User: The target is Group-specific protein from Bacillaceae, possibly shown as a single domain: MKRMMGIVSTVLLAGTMAFSGSNVLVHADTASKPYQVVTPGENNEKPVTVGFDTQKEFESYVKKHPVSPNLTKTFQLSSQIYSTFYYDTDLQGAKFTVNATRNPVVITNFSGTNNDAVSSILTHPFGNYTMIYEHNNAQGRALAIVNNGKYLNLTNISMGDGERTWNDQVSSATVKAN
The binder is a 78-residue minibinder, and this is the starting design: DENIRYEKEPPNLVVSGDKVAVISNEVKYKGENPDVVDEKVEIMPLEKAKEYMREYLETAKGLSEEQKAIIREFISLQ

Modelled complex:
């Protein structure tokens, strides 16, 4: 794996971070929350999270707050939207992609060597959210990851149970095109 | 199945300062159903990315007129 994550740094978009960034930062308290929305930070630094006690609140939030496209000097030539799931932190190791879907949203259940193996995720710069779930069929605890072209180390993201991180806990996922 | 094909799609380009992330993928199609099977990300200086995309514009087959316009706009960046 190249350290092309310097690209993610250059996509930091420091000049544009005044955007709606406050909508996540201001209300982030996820210490005990089973459902979370996270905004990846530059070089996996300081991801910002917002937590919810119930699945209903979480789903309502995700529906009402679609990810705005990152449009600063972005030239989209491919229509394919996907996120890439890596076996090791910092985008290392084996990898696979999950393609975005729209209506209907398709849940991908991880099986075989992919199940409970994911340690980092690179989000696409376009699309809506990358959703990951504790159990198959979008069940259990959930994390909605803002698609902003940056990555997360799941070792840094609490599951909100005071015990586990999302590292090696992902059993299903979906990537939303819109 | 007889409808399986693999295509390298044109890259997405993300510009920050004088650097460009060139994000390319290979897509497996089963009929009309795309599945990205490989992703490559390469950071390069803006001028190198412009030269790469100029060669791409001249040699690639199947680019739409909209895609060509986007590439020309990118190449014209200062």
């Amino acid at each position: 794996m190249k350290r092309m994550m310097g690209i993610v740094s250059t996509v930091l978009l420091a000049g544009t971070m005044a955007f709606s960034g406050s909508n996540v930062l201001v209300h982030a308290d996820t210490a005990s929350k089973p459902y979370q929305v996270v905004t990846p930070g530059e070089n996996n630094e300081k991801p910002v999270t917002v937590g919810f006690d119930t699945q209903k609140e979480f789903e309502s939030y995700v529906k009402k707050h679609p990810v705005s496209p990152n449009l600063t000097k972005t030239f989209q030539l491919s229509s394919q939207i996907y996120s890439t799931f890596y076996y090791d932190t910092d985008l290392q190791g084996a990898k696979f992609t999950v393609n975005a879907t729209r209506n209907p949203v398709v849940i991908t259940n991880f099986s075989g060597t992919n199940n409970d193996a994911v340690s980092s995720i690179l989000t696409h710069p376009f699309g809506n959210y990358t959703m990951i779930y504790e159990h198959n069929n979008a069940q259990g605890r959930a994390l909605a990851i803002v698609n902003n072209g940056k990555y997360l180390n799941l070792t840094n993201i609490s599951m909100g149970d005071g015990e586990r991180t999302w590292n090696d806990q992902v059993s299903s996922a979906t990537v939303k095109a819109n | 199945d007889e409808n399986i094909r693999y295509e390298k799609e044109p890259p997405n380009l993300v510009v920050s300062g004088d650097k460009v992330a060139v994000i390319s993928n290979e897509v497996k199609y089963k009929g009309e159903n795309p599945d990205v099977v490989d992703e490559k990300v390469e950071i390069m200086p803006l001028e190198k990315a412009k030269e790469y995309m100029r060669e791409y514009l001249e040699t690639a087959k199947g680019l739409s007129e909209e895609q060509k316009a986007i590439i020309r706009e990118f190449i014209s960046l200062q």
Where does the binder sit?

Expert: On the target, the site is a loop from Thr72 to Ser78, continuing through Gln80 and Ile81, beside strand residues Tyr82, Thr84, Lys95, Thr97, Asn99 and Leu122. The loop at Thr123 to Phe126 and Gly149 lie at its edge. The binder's strand 2 pairs with the target's Lys73 and Phe75 through Val15 and Leu13. Its Asn12 holds Leu77 and Ser78, and its helix 2 covers Phe75 and Leu77 with Ile70, Ile71 and Phe74. Everything here about structure and binding is computed; none of it is an experimental finding.

User: Start with a double mutant, p.Pro11Ile plus p.Val15Glu. Pro11 is in the loop before strand 2, and Val15 is in that strand. Would the pair strengthen how the binder grips the target?

Expert: No, the pair is predicted to weaken the grip, so the starting design remains the baseline. Before the change, Pro11 only grazes the target's Phe75 and Leu77, while Val15 pairs with Lys73 through its backbone and lies against Lys73 and Phe75. The mutant gives no pose reliable enough to read new contacts from. A charged side chain may suit the surface of Phe75 poorly, but with two replacements made together, neither can be blamed.

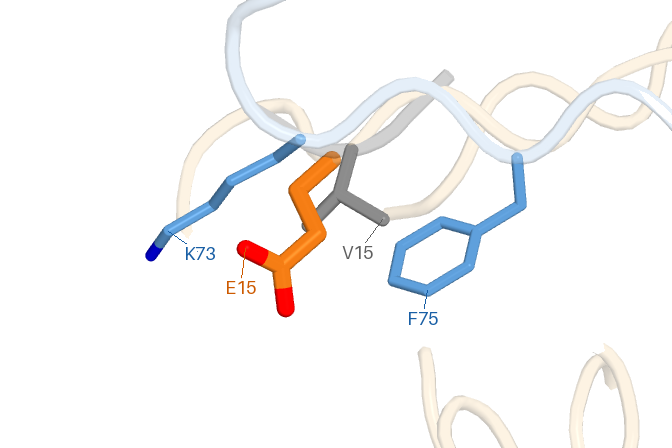
Close-up of p.Val15Glu near target residues Lys73 and Phe75, with the mutant laid onto the baseline's pose; the old side chain is gray, the new one orange and the target blue. Here and below, any dashes link polar atoms that lie close in one sampled model; some don't hold up in repeat predictions, and the text doesn't count them.

User: I only have budget for variants that improve binding. Does p.Glu42Gln, in strand 5, qualify?

Expert: It doesn't; predicted binding is flat, and the baseline stays. Glu42 has no lasting contact with the target, and neither does Gln42. The replacement removes a charge at nearly constant size, which probably matters little where nothing on the target is being touched.

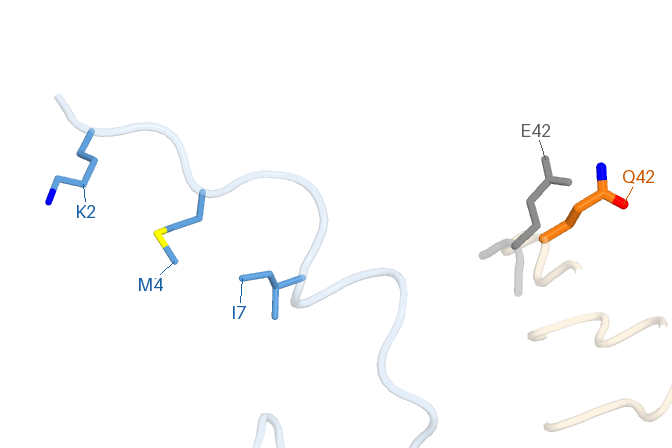
Close-up of p.Glu42Gln, with target residues Lys2, Met4 and Ile7 drawn.

User: Consider p.Asn12Glu, in strand 2. Does it raise, lower, or preserve binding to the target?

Expert: Lowers it, according to the prediction, so the baseline is unchanged. Asn12 lies against the target's Gln76, Ser78 and Phe126, and its side chain hydrogen-bonds to the backbone of Leu77 and Ser78. With Glu12 the model settles on no dependable pose, so the fate of those contacts is unknown. A likely reason is that Glu is longer and charged where a compact, neutral amide had fitted.

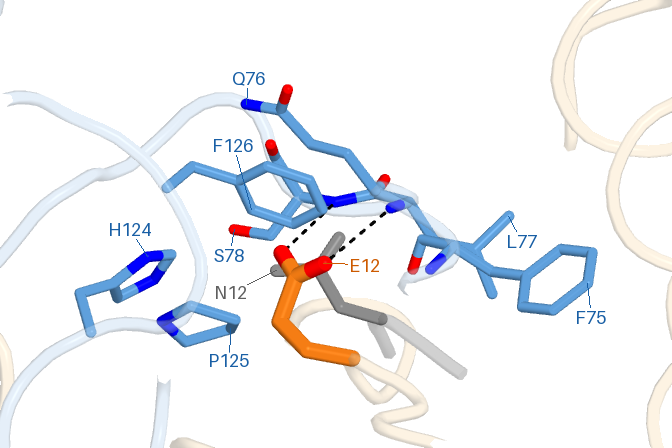
Close-up of p.Asn12Glu among target residues Phe75, Gln76, Leu77, Ser78, His124, Pro125 and Phe126.

User: Now p.Pro11Ile by itself. Would it be considered an affinity-maturing change?

Expert: No, it is predicted to erode affinity, and the baseline carries on. Pro11 makes only slight contact with the target's Phe75 and Leu77, and the Ile11 model is too uncertain to show what replaces it. Since so little contact is at stake, the proline may matter more for stiffening the binder's own loop. This mutant also shows that p.Pro11Ile is harmful without p.Val15Glu, whose own effect stays open.

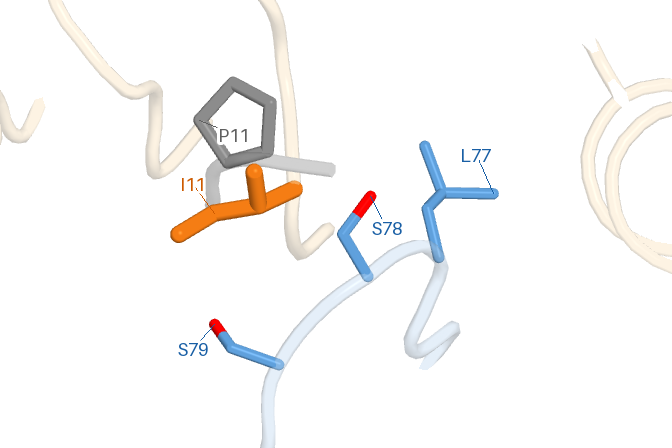
Close-up of p.Pro11Ile, with target residues Leu77, Ser78 and Ser79 drawn.

User: Next, p.Asn12Tyr together with p.Asp38Glu, the latter in a loop. Would this double mutant bind the target better or worse than the running best?

Expert: Worse than the baseline, by prediction, so it is not carried forward. Asn12 still has its side-chain hydrogen bonds to the backbone of the target's Leu77 and Ser78, whereas Asp38 has no lasting contact. The mutant's pose is unreliable at both positions. Tyr is much bulkier than Asn and may not fit the same space, but the pairing leaves the separate effects unresolved.

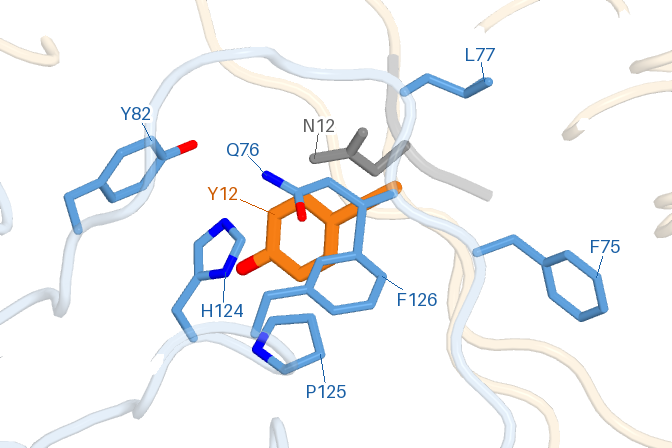
Close-up of p.Asn12Tyr among target residues Phe75, Gln76, Leu77, Tyr82, His124, Pro125 and Phe126.

User: Would p.Ala21Gln, in strand 3, strengthen how the binder grips the target?

Expert: Yes, it is predicted to strengthen binding, and this mutant becomes the new baseline. Ala21 has no steady contact with the target. Gln21 gains a side-chain hydrogen bond to the backbone of Gly149, while Pro34 elsewhere loses its backbone hydrogen bond to Asn99. The gain plausibly comes from a longer, polar side chain reaching a part of the target that Ala could not.

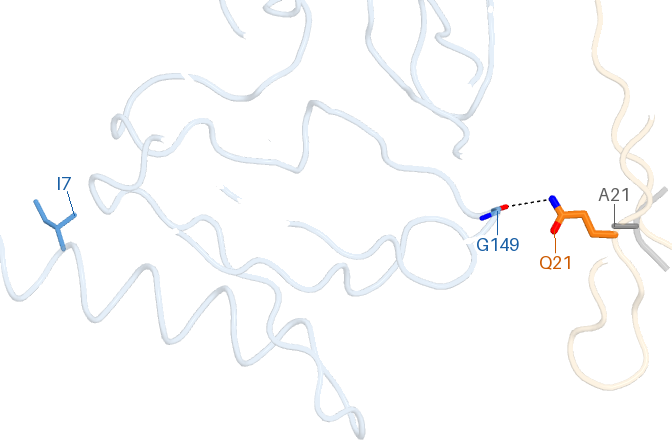
Close-up of p.Ala21Gln, with target residues Ile7 and Gly149 drawn.

User: Same budget rule for p.Glu39Gln, in a loop: improvements only. Does it qualify?

Expert: It doesn't; predicted binding goes down, and the Gln21 design remains the baseline. Glu39 lies against the target's Tyr82, hydrogen-bonds to Thr84, and uses its backbone to hydrogen-bond to Lys95. No trustworthy pose emerges for Gln39. The two side chains are close in size, so the lost negative charge, near the positive Lys95, is the likelier cause.

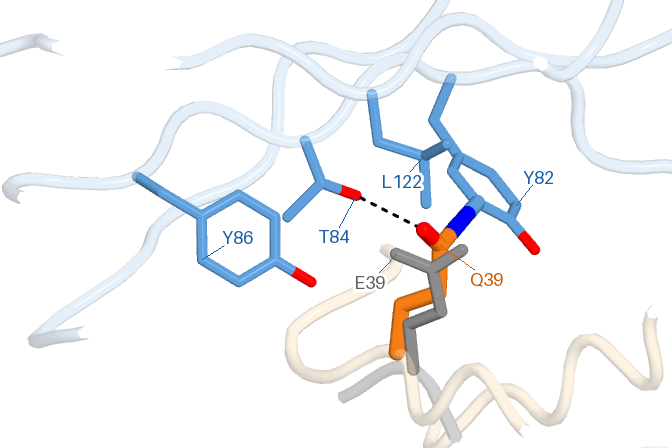
Close-up of p.Glu39Gln, with target residues Tyr82, Thr84, Tyr86 and Leu122 drawn.

User: Consider p.Pro34Tyr, in strand 4. Does it raise, lower, or preserve binding?

Expert: Raises it, in the model's estimate, and Tyr34 joins the baseline. Pro34 touches only the target's Gln80. Tyr34 covers Gln80 and Asn99, its side chain hydrogen-bonds to the backbone of Ile81, and its backbone bonds to Asn99. Nearby, Glu9 and Val27 now lie against Gln80 and Tyr29 hydrogen-bonds to it, although Glu9 gives up its bond to Ser78 and Asp35 its bond to Asn99. A large aromatic ring with a polar hydroxyl probably suits this mixed surface.

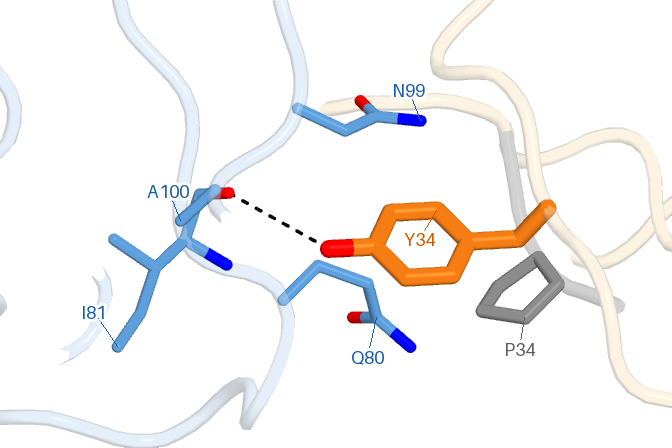
Close-up of p.Pro34Tyr among target residues Gln80, Ile81, Asn99 and Ala100.

User: Back to the loop before strand 2, with p.Pro11Met. Would that be considered affinity-maturing?

Expert: No, it is predicted to erode affinity by a large margin, so the baseline holds. Met11 grazes the target's Phe75 and Leu77 just as Pro11 does. The losses are elsewhere: Glu9 and Val27 no longer lie against Gln80, nor Asn25 against Tyr82. Direct contact at position 11 doesn't explain the drop; losing proline's rigidity might.

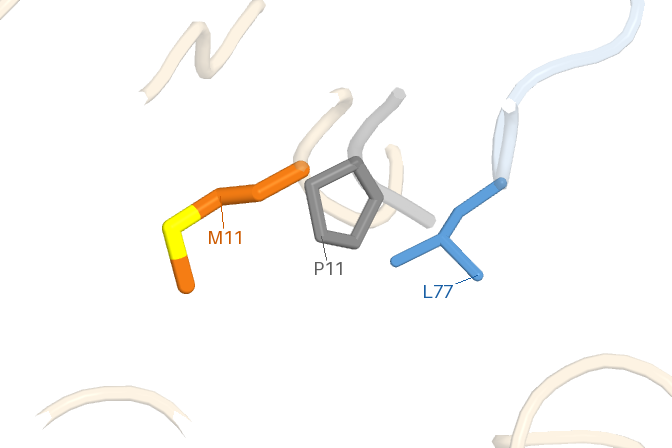
Close-up of p.Pro11Met, with target residue Leu77 drawn.

User: Take p.Val15Ala in strand 2. Would this mutant bind better or worse than the running best?

Expert: Neither; it is predicted to be about the same, and the baseline is kept. Val15 pairs with the target's Lys73 through its backbone and rests against Phe75. Ala15 keeps the pairing but loses the side-chain contact, and Ser16 drops a hydrogen bond to the target's Glu42. The side chain here seems to add little, perhaps because the backbone pairing survives.

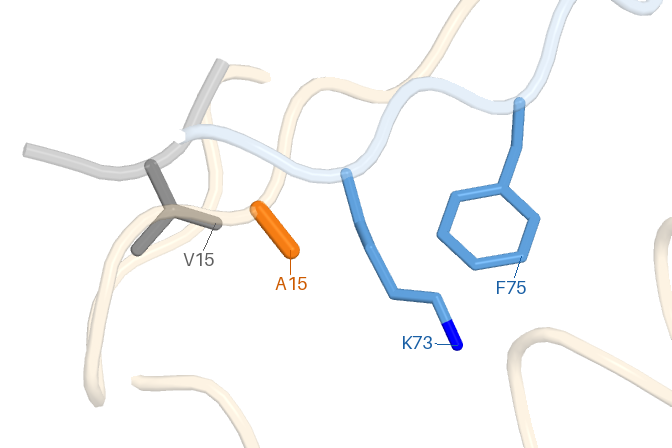
Close-up of p.Val15Ala, with target residues Lys73 and Phe75 drawn.

User: Would p.Asn12Leu strengthen how the binder grips the target?

Expert: No, it is predicted to weaken the grip greatly, and Asn12 stays in the baseline. Its side chain's hydrogen bonds to the backbone of the target's Leu77 and Ser78 disappear. Leu12 instead lies against Gln76, His124 and Pro125, while Glu9, Val14 and Asn25 lose contacts with Gln80, Thr74 and Tyr82. The new nonpolar contact apparently can't make up for the lost hydrogen bonds, which Leu's side chain cannot form.

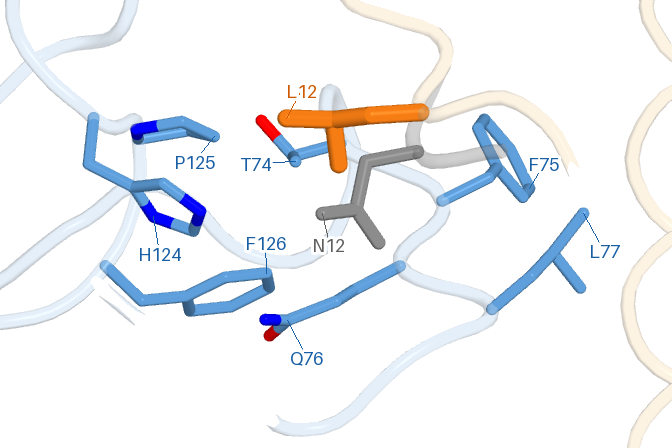
Close-up of p.Asn12Leu among target residues Thr74, Phe75, Gln76, Leu77, His124, Pro125 and Phe126.

User: Only improvements get funded, so does p.Val27Thr, in strand 3, qualify?

Expert: It qualifies; predicted binding goes up, and Thr27 enters the baseline. Val27 rests against the target's Gln80, which Thr27 scarcely meets. Elsewhere, Glu9 gains a hydrogen bond to Gln80, and Pro10 gains both packing and a backbone hydrogen bond to Ser78. Against that, Tyr34 loses its bond to the backbone of Ile81 and Glu39 its bond to Thr84. This mixed exchange doesn't clearly explain the improvement.

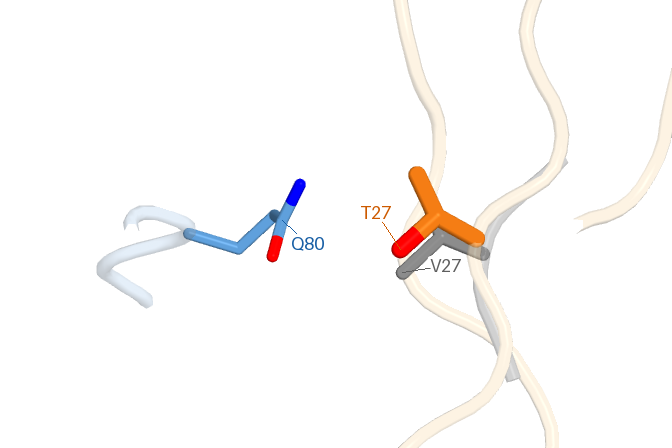
Close-up of p.Val27Thr, with target residue Gln80 drawn.

User: Consider p.Leu13Thr in strand 2. Does it raise, lower, or preserve binding?

Expert: Lowers it, the prediction says, leaving the baseline as it was. Leu13 pairs with the target's Phe75 through its backbone and also covers it with its side chain. Thr13 retains only the pairing. Pro10 also loses its backbone bond to Ser78, and Val15 its contact with Phe75. Thr is smaller and more polar than Leu, so it probably covers the aromatic Phe75 less well.

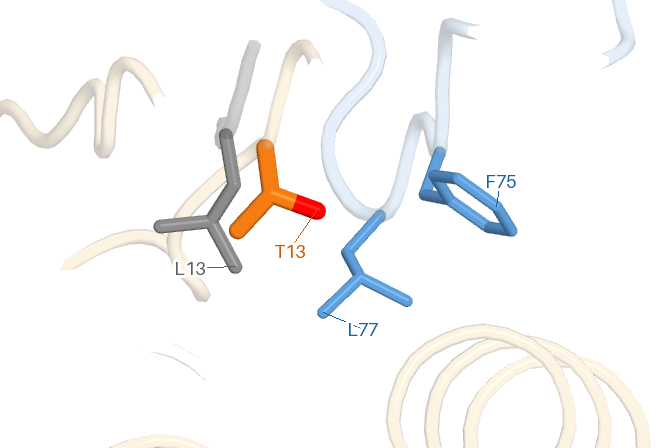
Close-up of p.Leu13Thr, with target residues Phe75 and Leu77 drawn.

User: Would p.Pro11Ile combined with p.Asn12Leu be considered an affinity-maturing change?

Expert: No, the pair is predicted to erode affinity severely, and the baseline stands. Pro11 again contributes little direct contact, while Asn12 hydrogen-bonds to Ser78 and to the backbone of the target's Leu77 and Ser78. The double mutant has no dependable pose. Each replacement was also unfavorable alone, on an earlier baseline, but this result can't divide the damage between them.

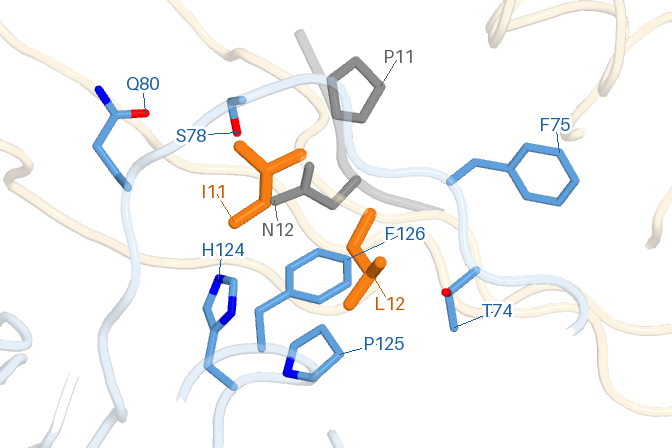
Close-up of p.Pro11Ile with p.Asn12Leu, laid onto the baseline's pose, with target residues Thr74, Phe75, Ser78, Gln80, His124, Pro125 and Phe126 drawn.

User: Would p.Ile23Val, in strand 3, bind the target better or worse than the running best?

Expert: Neither; predicted binding is about the same, so Ile23 is retained. Ile23 rests against the target's Pro125, and Val23 touches both His124 and Pro125. Other contacts shift in both directions: Val14 reaches Phe126, but Glu39 loses its backbone hydrogen bond to Lys95. Swapping one nonpolar side chain for a slightly smaller one seems to change little overall.

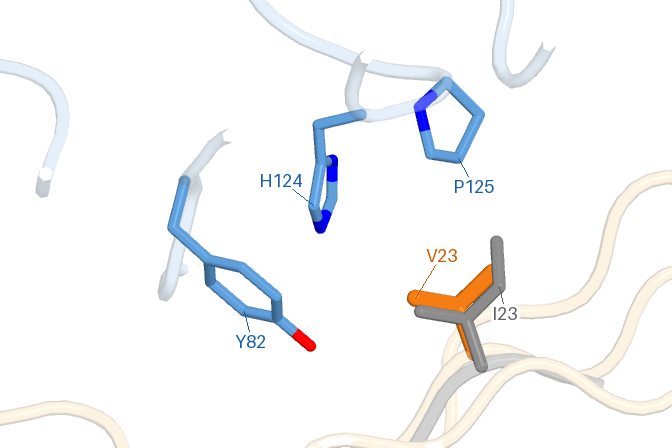
Close-up of p.Ile23Val, with target residues Tyr82, His124 and Pro125 drawn.

User: Now p.Ile23Phe with p.Glu32Asp, the second in a loop. Would the pair strengthen the binder's grip?

Expert: Yes, the pair is predicted to strengthen binding, and both replacements enter the baseline. Ile23 touches only the target's Pro125, whereas Phe23 spreads over Leu122, Pro125 and Gly149. Position 32 has no steady target contact before or after. The larger aromatic side chain offers a plausible reason, but the two replacements were not separated, so the credit remains unassigned.

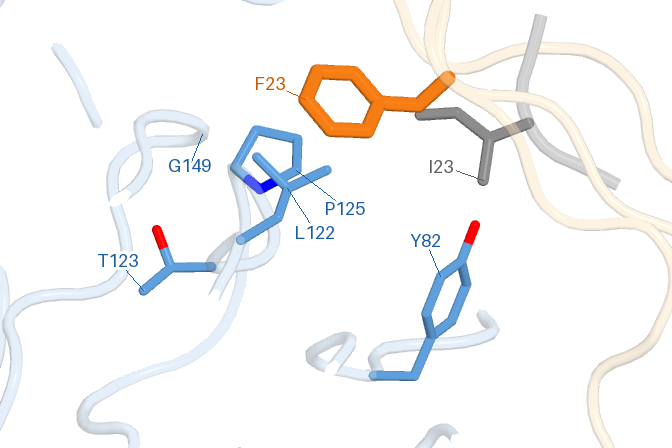
Close-up of p.Ile23Phe among target residues Tyr82, Leu122, Thr123, Pro125 and Gly149.

User: With my budget still limited to improvements, does p.Pro11Glu qualify?

Expert: It doesn't; predicted binding goes down sharply, and the baseline is unchanged. Where Pro11 barely meets Phe75 and Leu77, Glu11 forms backbone hydrogen bonds with the target's Leu77 and Ser78, plus a side-chain bond to Ser78. Yet the whole pose shifts: Pro10 loses its contacts with Ser78, and Asn12 loses its bond to the backbone of Leu77. Local gains thus coincide with a worse prediction, again consistent with a need for proline's rigidity.

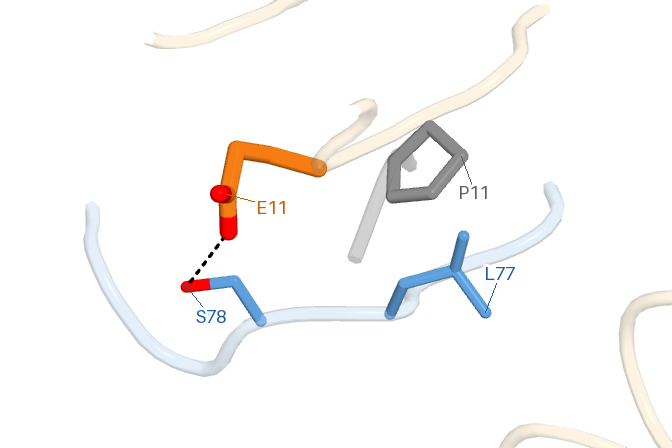
Close-up of p.Pro11Glu, with target residues Leu77 and Ser78 drawn.

User: Which design is the overall best?

Expert: The baseline carrying p.Ala21Gln, p.Ile23Phe, p.Val27Thr, p.Glu32Asp and p.Pro34Tyr. It is predicted to bind far better than the starting design, with a confident modelled interface, though whether it really binds is unknown. Its sequence is: DENIRYEKEPPNLVVSGDKVQVFSNETKYKGDNYDVVDEKVEIMPLEKAKEYMREYLETAKGLSEEQKAIIREFISLQ

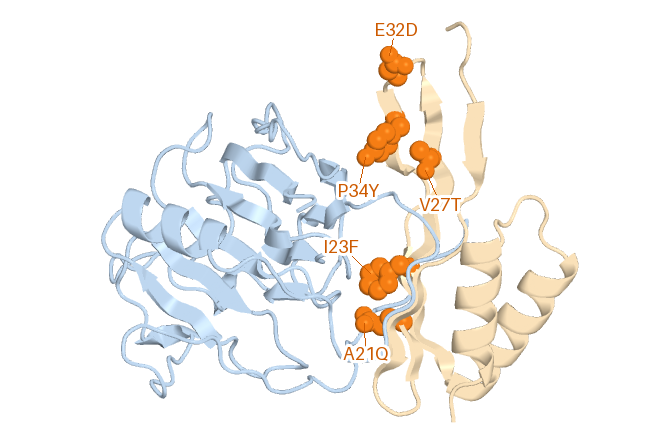
The whole final complex, with the target pale blue, the binder pale orange, and the side chains that differ from the start shown as orange spheres.

User: So what does this target want from a binder?

Expert: The predictions favor keeping the strand 2 edge intact. Position 12 wants Asn, a compact amide that hydrogen-bonds to the backbone of the target's Leu77 and Ser78; Glu and Leu both do worse, and Tyr fails in a pair. Position 13 wants a nonpolar side chain as large as Leu over Phe75. Position 15 tolerates Ala, while Glu there was tried only alongside a harmful change. Position 11 should stay Pro: Ile, Met and Glu all lose, even when Glu adds local contacts.

Around that core, position 39 favors a negative charge near Lys95. Position 21 favors Gln, reaching Gly149, and position 34 favors Tyr, covering Gln80 and Asn99. Position 23 accepts Ile or Val equally; Phe looks promising over Leu122 and Pro125, but was tested only with p.Glu32Asp. Thr is favored at position 27 for reasons the contacts leave unclear, and position 42 appears indifferent to losing its charge.

Helix 2 also covers Phe75 and Leu77 with Ile70, Ile71 and Phe74, though none of these was varied. The main things to avoid are losing Asn12's hydrogen bonds, shrinking Leu13, and replacing Pro11 because it seems to touch so little.